The target is ribosomal RNA large subunit methyltransferase H from Prochlorococcus marinus.

Target sequence: MLQSNRLAIYAIGKIKKLWIRDGINQYKKRMPELIINELKTFNLNNLRSNNNIIICLSEEGKQFNSVELCSLLLNFKNKKINFLIGDTDGVSSDIKEKSDLVLSLSPLTFPHELARLILIEQIYRAISISNNSPYHRS

Starting nanobody, numbered sequentially along the chain: EVQLQASGGGLVQPGGSLRLSCAASGITVSGAITSWYRQAPGKQREVVATIFTRGRTLYQDSVEGRFTISRDMAKNTVYLQMNSLKPEDTAVYFCNAWDFDDRIRQYWGQGTQVTVSS

Here is the predicted structure of the unmutated complex.
């Protein structure tokens, strides 16, 4: 089963829109061990270790569906997984090059605050799939 | 059709070395995340070593410093060099790949037995 204590979101900037912040908090309450850290810049030396995997979110990344995301995360169940998500300007090419995997949330373009809400919802959905929870309808 | 063909297992004495090979066809190892897993009798299958598409490697704590994962792009093959082998390393070893060329797909090779005993 996929456990939230092995997952983290590192994001550039704070959420300003109240309804997005409330949405993120609702999912965070369902995943109390999920780490969410808001940063000014990424420093991969601080985020990388021998026991973690860096997944960068970018429009240029590989696309996936929710079942595929769940399967990928379960494959590395003994490792911590750090999702990196940028602000309005996205994630720099240096960060993408140094990441272990670059994924795309959608072929559509979203405002960065909405993309962050989508990411936490998809993390929750992946956990729900791994637990056979009715939240995900197959 | 994607195939992962693992080989190189055998019987060795403690302190010995083995090199496992995983020959891939139908996928390119440079475009995949490839791993070696092992399963000892009565135990769960566990990841031992991983090499990511960009070449970063990760190891299980118990094998770090003794095992090295690598790949040969020309032969489309992933290797696990196992040095300073211990009886605790006795297991069936499997290669695994996550391919990202079309859809995210996972593939497993057949196992190869490694036995470390005096």
């Amino acid at each position: 089963m996929l456990q939230s204590n092995r997952l983290a979101i590192y994001a550039i900037g704070k959420i300003k829109k109240l309804w997005i912040r409330d949405g993120i908090n609702q999912y965070k309450k369902r995943m109390p061990e999920l780490i969410i850290n808001e940063l000014k810049t990424f420093n991969l030396n601080n985020l990388r270790s021998n026991n973690n995997i860096i997944i960068c979110l970018s429009e240029e990344g590989k696309q996936f569906n929710s079942v595929e995301l769940c399967s990928l995360l379960l494959n590395f169940k003994n490792k911590k997984i750090n999702f990196l998500i940028g602000d309005t300007d996205g994630v720099s090419s240096d960060i993408k090059e140094k990441s272990d995997l670059v994924l795309s949330l959608s072929p559509l373009t979203f405002p960065h605050e909405l993309a962050r809400l989508i990411l936490i919802e998809q993390i929750y959905r992946a956990i729900s799939i791994s637990n056979n929870s009715p939240y995900h309808r197959s | 059709e994607v195939q992962l063909q693992a080989s190189g297992g055998g019987l060795v004495q403690p302190g010995g070395s083995l090199r496992l090979s995983c020959a891939a066809s139908g996928i390119t190892v440079s475009g995949a995340i490839t791993s070696w897993y092992r399963q000892a009798p009565g135990k769960q299958r566990e990841v031992v070593a991983t090499i990511f598409t960009r070449g970063r490697t990760l190891y299980q704590d118990s094998v770090e410093g003794r095992f090295t994962i690598s790949r040969d792009m020309a032969k489309n093959t992933v290797y696990l060099q196992m040095n300073s082998l211990k009886p605790e390393d006795t297991a069936v070893y499997f290669c695994n790949a996550w391919d990202f060329d079309d859809r995210i797909r996972q593939y497993w090779g057949q196992g190869t037995q490694v036995t470390v005993s005096s």

All structures and effects on binding here are computed, not measured.

Q: Does predicted binding survive glutamine in place of the nanobody's Arg56 and asparagine in place of its Gln106 intact?

A: No, it weakens, and the starting design remains the parent. In CDR2, Arg56 makes a salt bridge with target Asp100 and hydrogen bonds to the backbone of Ser49 and Asn52. In CDR3, Gln106 hydrogen-bonds to target Asn75. The variant cannot be placed reliably, and either substitution could be responsible.

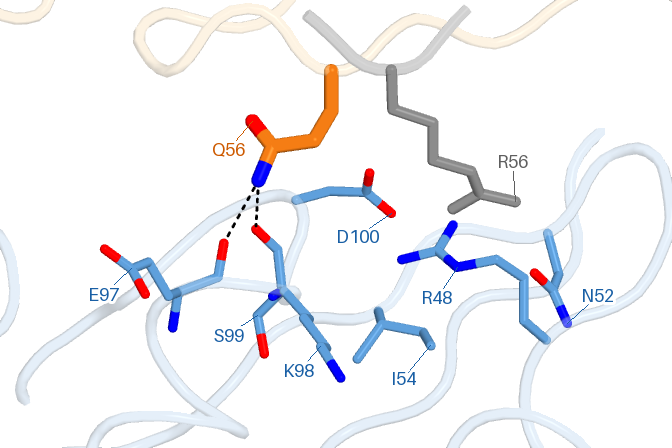
Glutamine in place of Arg56 near target Arg48, Asn52 and Asp100, with the old side chain gray, the new one orange and target residues blue. In every panel, a dashed line is a polar contact in that particular model; some don't hold up in repeat predictions, and the text doesn't count them.

Q: Does asparagine in place of Arg56, alone, help or hurt?

A: It hurts predicted binding and is dropped. The new pose is uncertain, but short, neutral asparagine cannot form the salt bridge and probably cannot reach the backbone. Those contacts seem to outweigh arginine's closeness to the like charge of target Arg48.

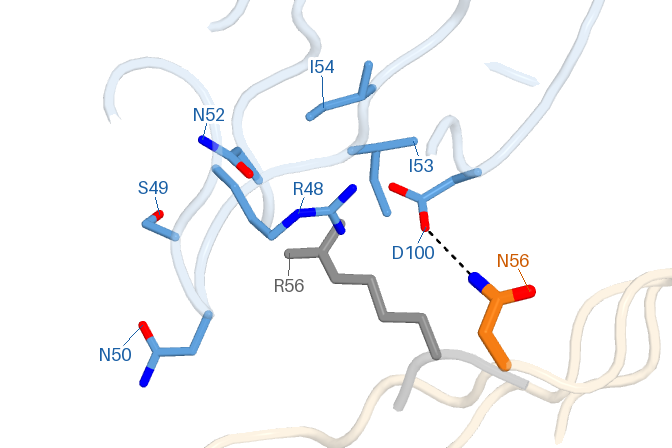
Asparagine in place of Arg56 near target Arg48, Ser49, Asn52 and Asp100.

Q: Which way does affinity shift with histidines in place of Leu58 and Trp98?

A: Sharply downward, by prediction, so the parent stays. Leu58 in CDR2 rests against target Asn50, and Trp98 in CDR3 covers helical Ser71, Leu72 and Asn75. Both sites become more polar, but with no dependable pose the cause is unclear.

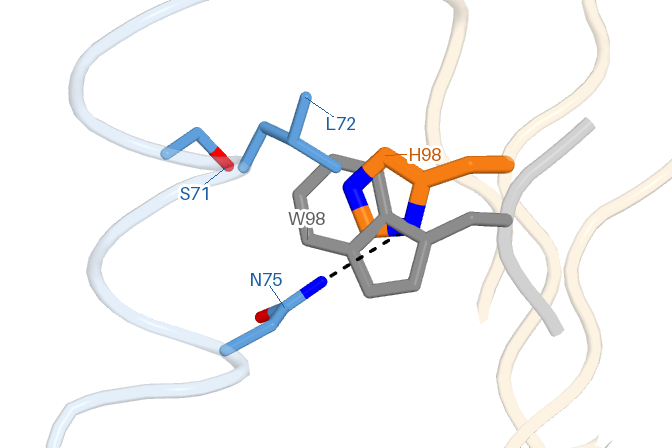
Histidine in place of Trp98 beside target Ser71, Leu72 and Asn75.

Q: With only histidine in place of Trp98, does the nanobody hold on any differently?

A: Not really; predicted binding is about the same, and the parent stays. The smaller ring still meets target Leu72 and Asn75 and now hydrogen-bonds to Ser71. The previous loss therefore probably comes from histidine at 58, or from the pairing.

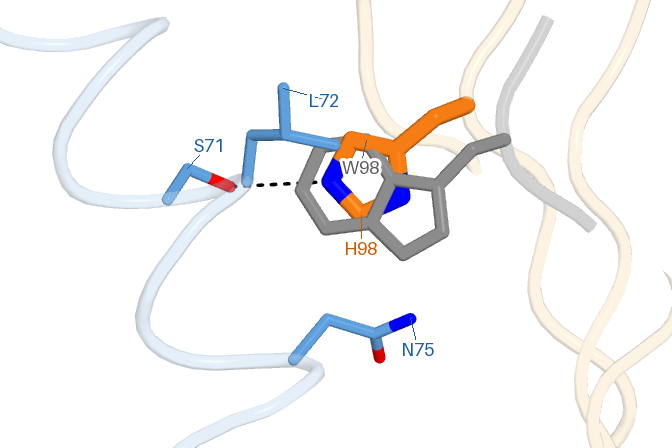
Histidine in place of Trp98 with target Ser71, Leu72 and Asn75.

Q: What verdict would you give asparagine in place of Thr53, lysine in place of Arg56 and valine in place of Leu58?

A: Strongly unfavourable; predicted binding falls far, and none is kept. Thr53 only grazes target Asp100. Lysine retains the charge at 56 but lacks arginine's branched hydrogen-bonding tip, and valine has less reach than leucine. No trustworthy pose emerges, and the three effects cannot be separated.

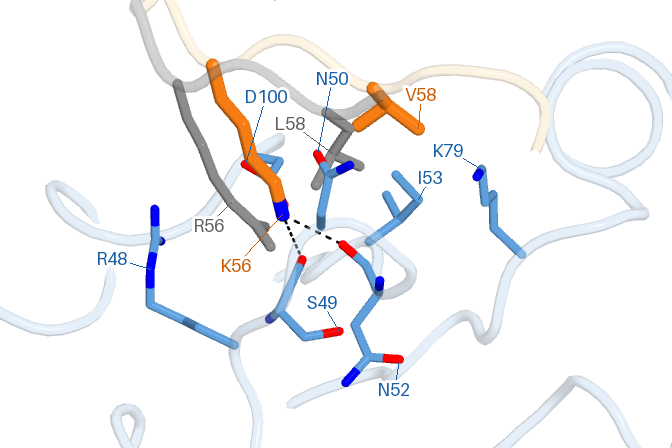
Lysine in place of Arg56 and valine in place of Leu58 near target Asn50, Lys79 and Asp100.

Q: Does predicted binding survive asparagine in place of Arg56 plus histidine in place of Trp98 intact?

A: No, it weakens greatly, and the parent stays. The complex is too uncertain to read, but the result is worse than the single substitutions suggest. Perhaps the smaller ring suffices only while Arg56 holds target Asp100.

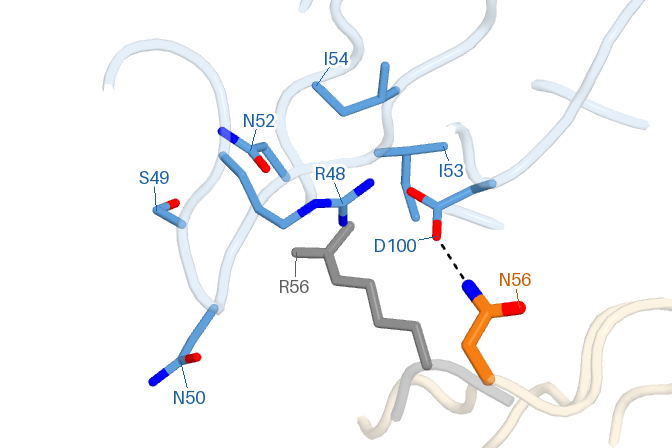
Asparagine in place of Arg56 among target Ser49, Asn50, Asn52 and Asp100.

Q: Do leucines in place of Thr50 and Ile104 help or hurt?

A: Neither, by prediction, so they are left behind. In CDR2, Leu50 packs against target Phe76, which threonine only brushes. In CDR3, Leu104 trades target Phe64 and Glu68 for Leu103 and a backbone hydrogen bond with Gln63. Gains and losses may cancel.

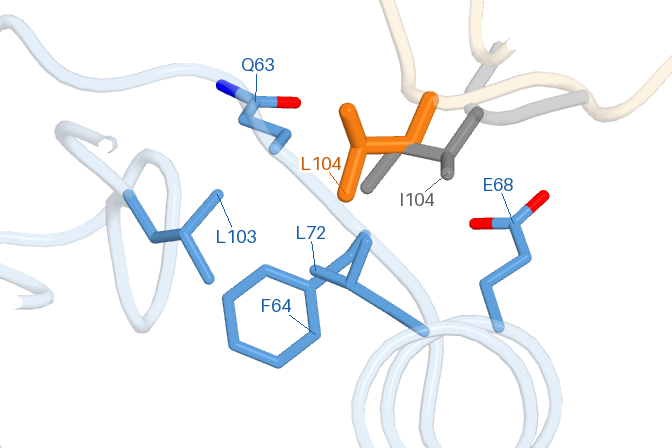
Leucine in place of Ile104 near target Gln63, Phe64, Glu68 and Leu103.

Q: Which way does affinity shift with tryptophan in place of Phe52 and glycine in place of Phe100?

A: Neither way; it is likely about unchanged, and the parent stays. The larger CDR2 ring keeps target Ile53 and Asp100 and adds Phe76. Glycine in CDR3 gives up packing against target Lys62 and Leu101, but retains the hydrogen bond to Lys62, which uses the nanobody's backbone.

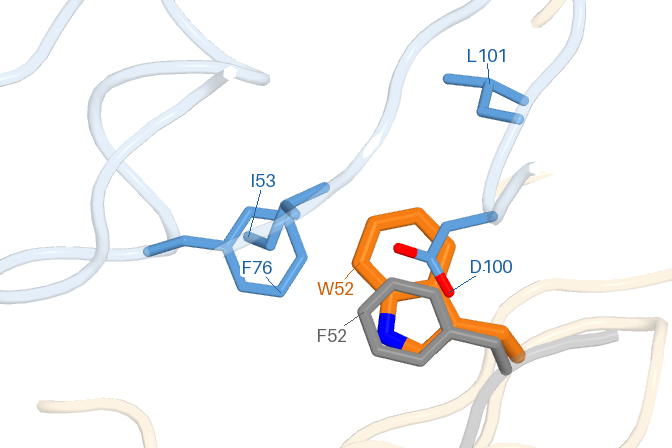
Tryptophan in place of Phe52 beside target Ile53, Phe76, Asp100 and Leu101.

Q: With serine in place of Arg56 and tyrosine in place of Arg103, does the nanobody hold on any differently?

A: Yes, its predicted hold is far weaker, so the parent stays. Salt bridges to target Asp100 and, from CDR3, to Glu68 both become impossible. The pose is unresolved, though earlier variants make position 56 a likely contributor.

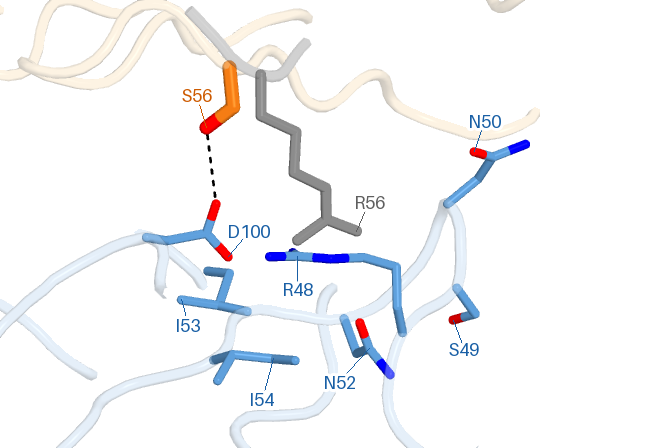
Serine in place of Arg56 near target Arg48, Ser49, Asn52 and Asp100.

Q: What verdict would you give lysine in place of Arg54 and phenylalanine in place of Trp98?

A: Favourable; predicted binding rises, and this variant becomes the parent. Arg54 in CDR2 merely leans on target Glu97, whereas lysine hydrogen-bonds to the backbone of Lys96 and Ser99, plausibly suiting exposed carbonyls at the helix end. Phenylalanine covers the same target residues as tryptophan. Neither substitution can be credited alone.

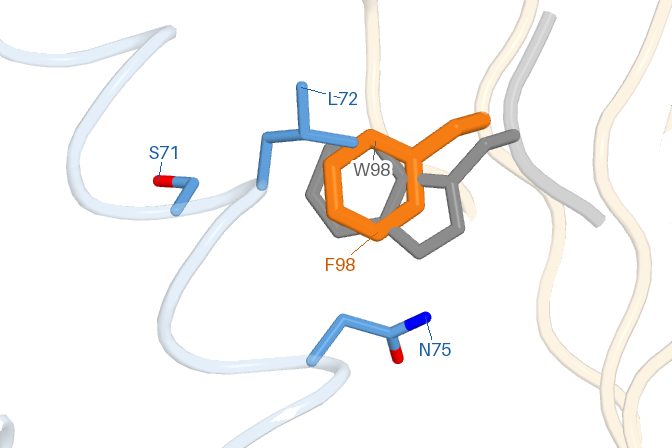
Phenylalanine in place of Trp98 against target Ser71, Leu72 and Asn75.

Q: Does predicted binding survive glutamine in place of Phe98 and serine in place of Gln106 intact?

A: No, it weakens, and both are dropped. Gln98 touches target Leu72 and hydrogen-bonds to Asn75 but leaves Ser71. Ser106 loses the faint contact glutamine has with that helix. Since tryptophan, histidine and phenylalanine all serve at 98, losing the flat ring may matter.

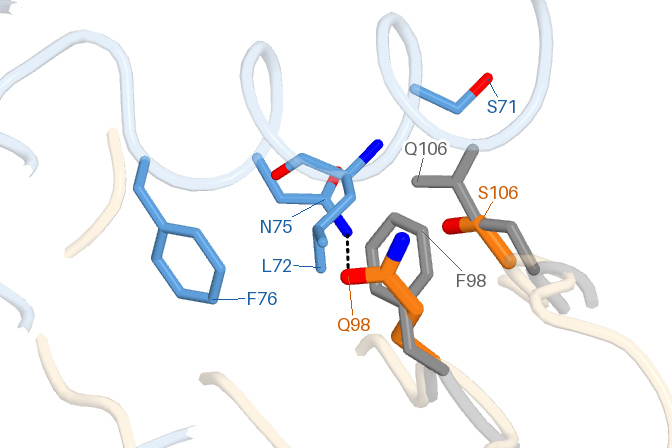
Glutamine in place of Phe98 and serine in place of Gln106 near target Ser71, Leu72 and Asn75.

Q: Do leucine in place of Ile33 and isoleucine in place of Thr50 help or hurt?

A: Together they help predicted binding, giving a new parent. Leu33 in CDR1 keeps target Leu101 and also reaches Phe76, while Ile50 offers that ring a fully nonpolar side chain where threonine already touches it. Better burial of Phe76 is a plausible reason. The nanobody's Ser35 also gains a hydrogen bond to target Asn75.

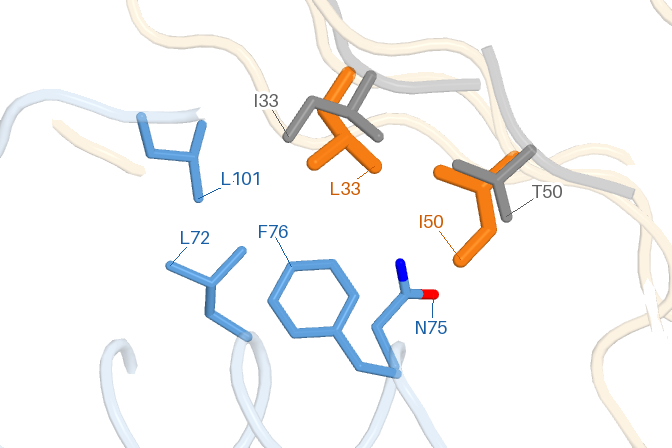
Leucine in place of Ile33 and isoleucine in place of Thr50 near target Phe76 and Leu101.

Q: Which way does affinity shift with serine in place of Asp101?

A: Upward; it likely rises, and serine is carried forward. Both residues at this CDR3 position only skim target Lys62, so the contacts do not explain the gain.

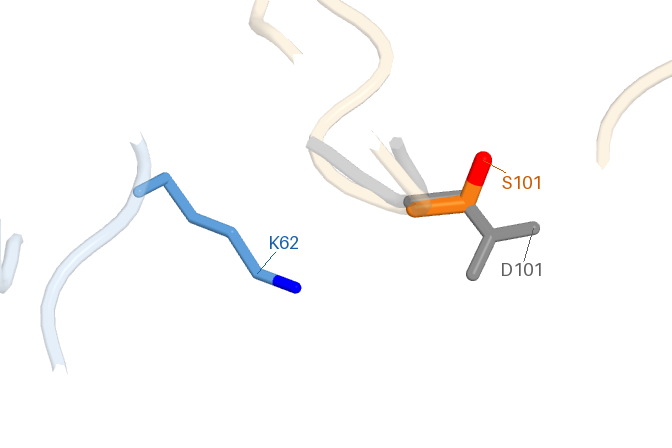
Serine in place of Asp101 beside target Lys62.

Q: With tyrosine in place of Arg103, does the nanobody hold on any differently?

A: Not really; the predicted hold is about the same, and the parent stays. Tyrosine exchanges the salt bridge with target Glu68 for packing against Gln63. That bridge seems dispensable, which points further to position 56 in the earlier serine and tyrosine variant.

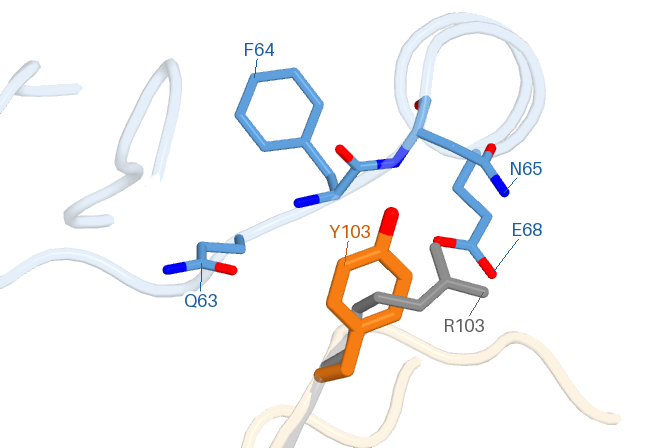
Tyrosine in place of Arg103 near target Gln63, Phe64, Asn65 and Glu68.

Q: What verdict would you give tyrosine in place of Ser35?

A: Unfavourable; predicted binding goes down, and serine stays. The CDR1 tyrosine still hydrogen-bonds to target Asn75 and packs against it too, but the nanobody's framework Tyr37 loses its own bond to Asn75. The bulky ring may crowd its neighbour.

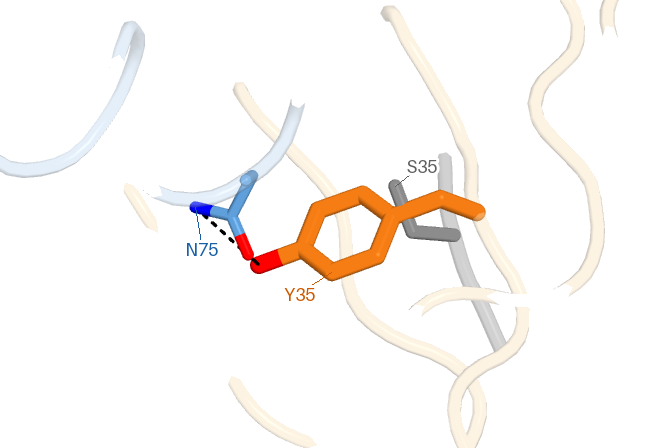
Tyrosine in place of Ser35 beside target Asn75.

Q: Does predicted binding survive aspartate in place of Gly31, methionine in place of Phe52 and tyrosine in place of Arg103 intact?

A: Yes, and it improves, so all three are kept. Position 31 in CDR1 makes no lasting contact either way. Flexible Met52 lets go of target Ile53 but retains Phe76, Asp100 and Leu101. Tyr103, giving up Glu68, now lies along target Gln63, Phe64 and Asn65, hydrogen-bonding to the backbone of the latter two. Tyrosine alone is neutral, so the gain seems to need at least one of its companions.

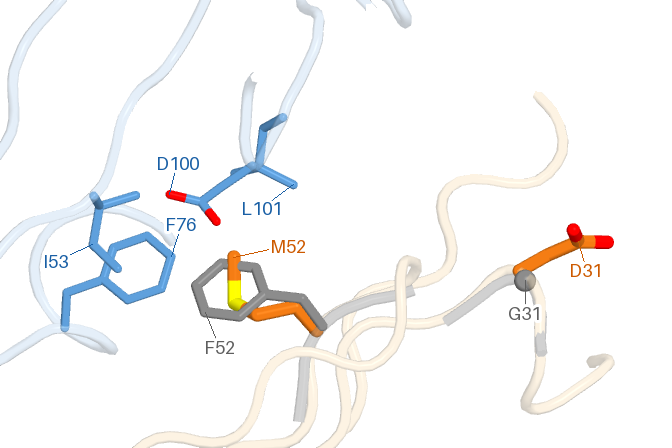
Methionine in place of Phe52 and aspartate in place of Gly31, shown with target Ile53, Phe76, Asp100 and Leu101.

This variant is the best overall, with predicted binding far above that of the starting design.

Final sequence: EVQLQASGGGLVQPGGSLRLSCAASGITVSDALTSWYRQAPGKQREVVAIIMTKGRTLYQDSVEGRFTISRDMAKNTVYLQMNSLKPEDTAVYFCNAFDFSDYIRQYWGQGTQVTVSS

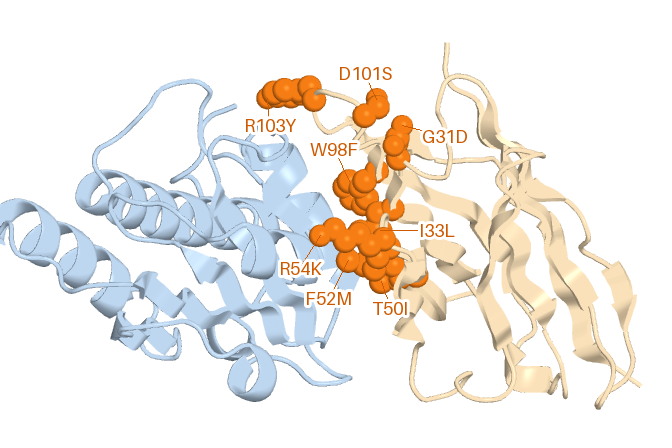
The final complex, with the target pale blue, the nanobody pale orange and side chains that differ from the start as orange spheres.

The predictions favor arginine at nanobody position 56, pairing with target Asp100 and the backbone around Ser49 to Asn52. They favor nonpolar side chains at 33, 50 and 52 around target Phe76, a ring at 98 over Ser71, Leu72 and Asn75, and small Ser35 sharing target Asn75 with Tyr37. Serine is preferred to aspartate at 101, in a CDR3 that bonds with the target's Lys62 to Asn65 loop. Lys54 and Tyr103 suit exposed target backbone, though each improves predicted binding only alongside other substitutions.

They argue against replacing Arg56, since every variant that does so fares worse, and against tyrosine at 35. More tentatively, they disfavor replacing Leu58 or combining glutamine at 98 with serine at 106.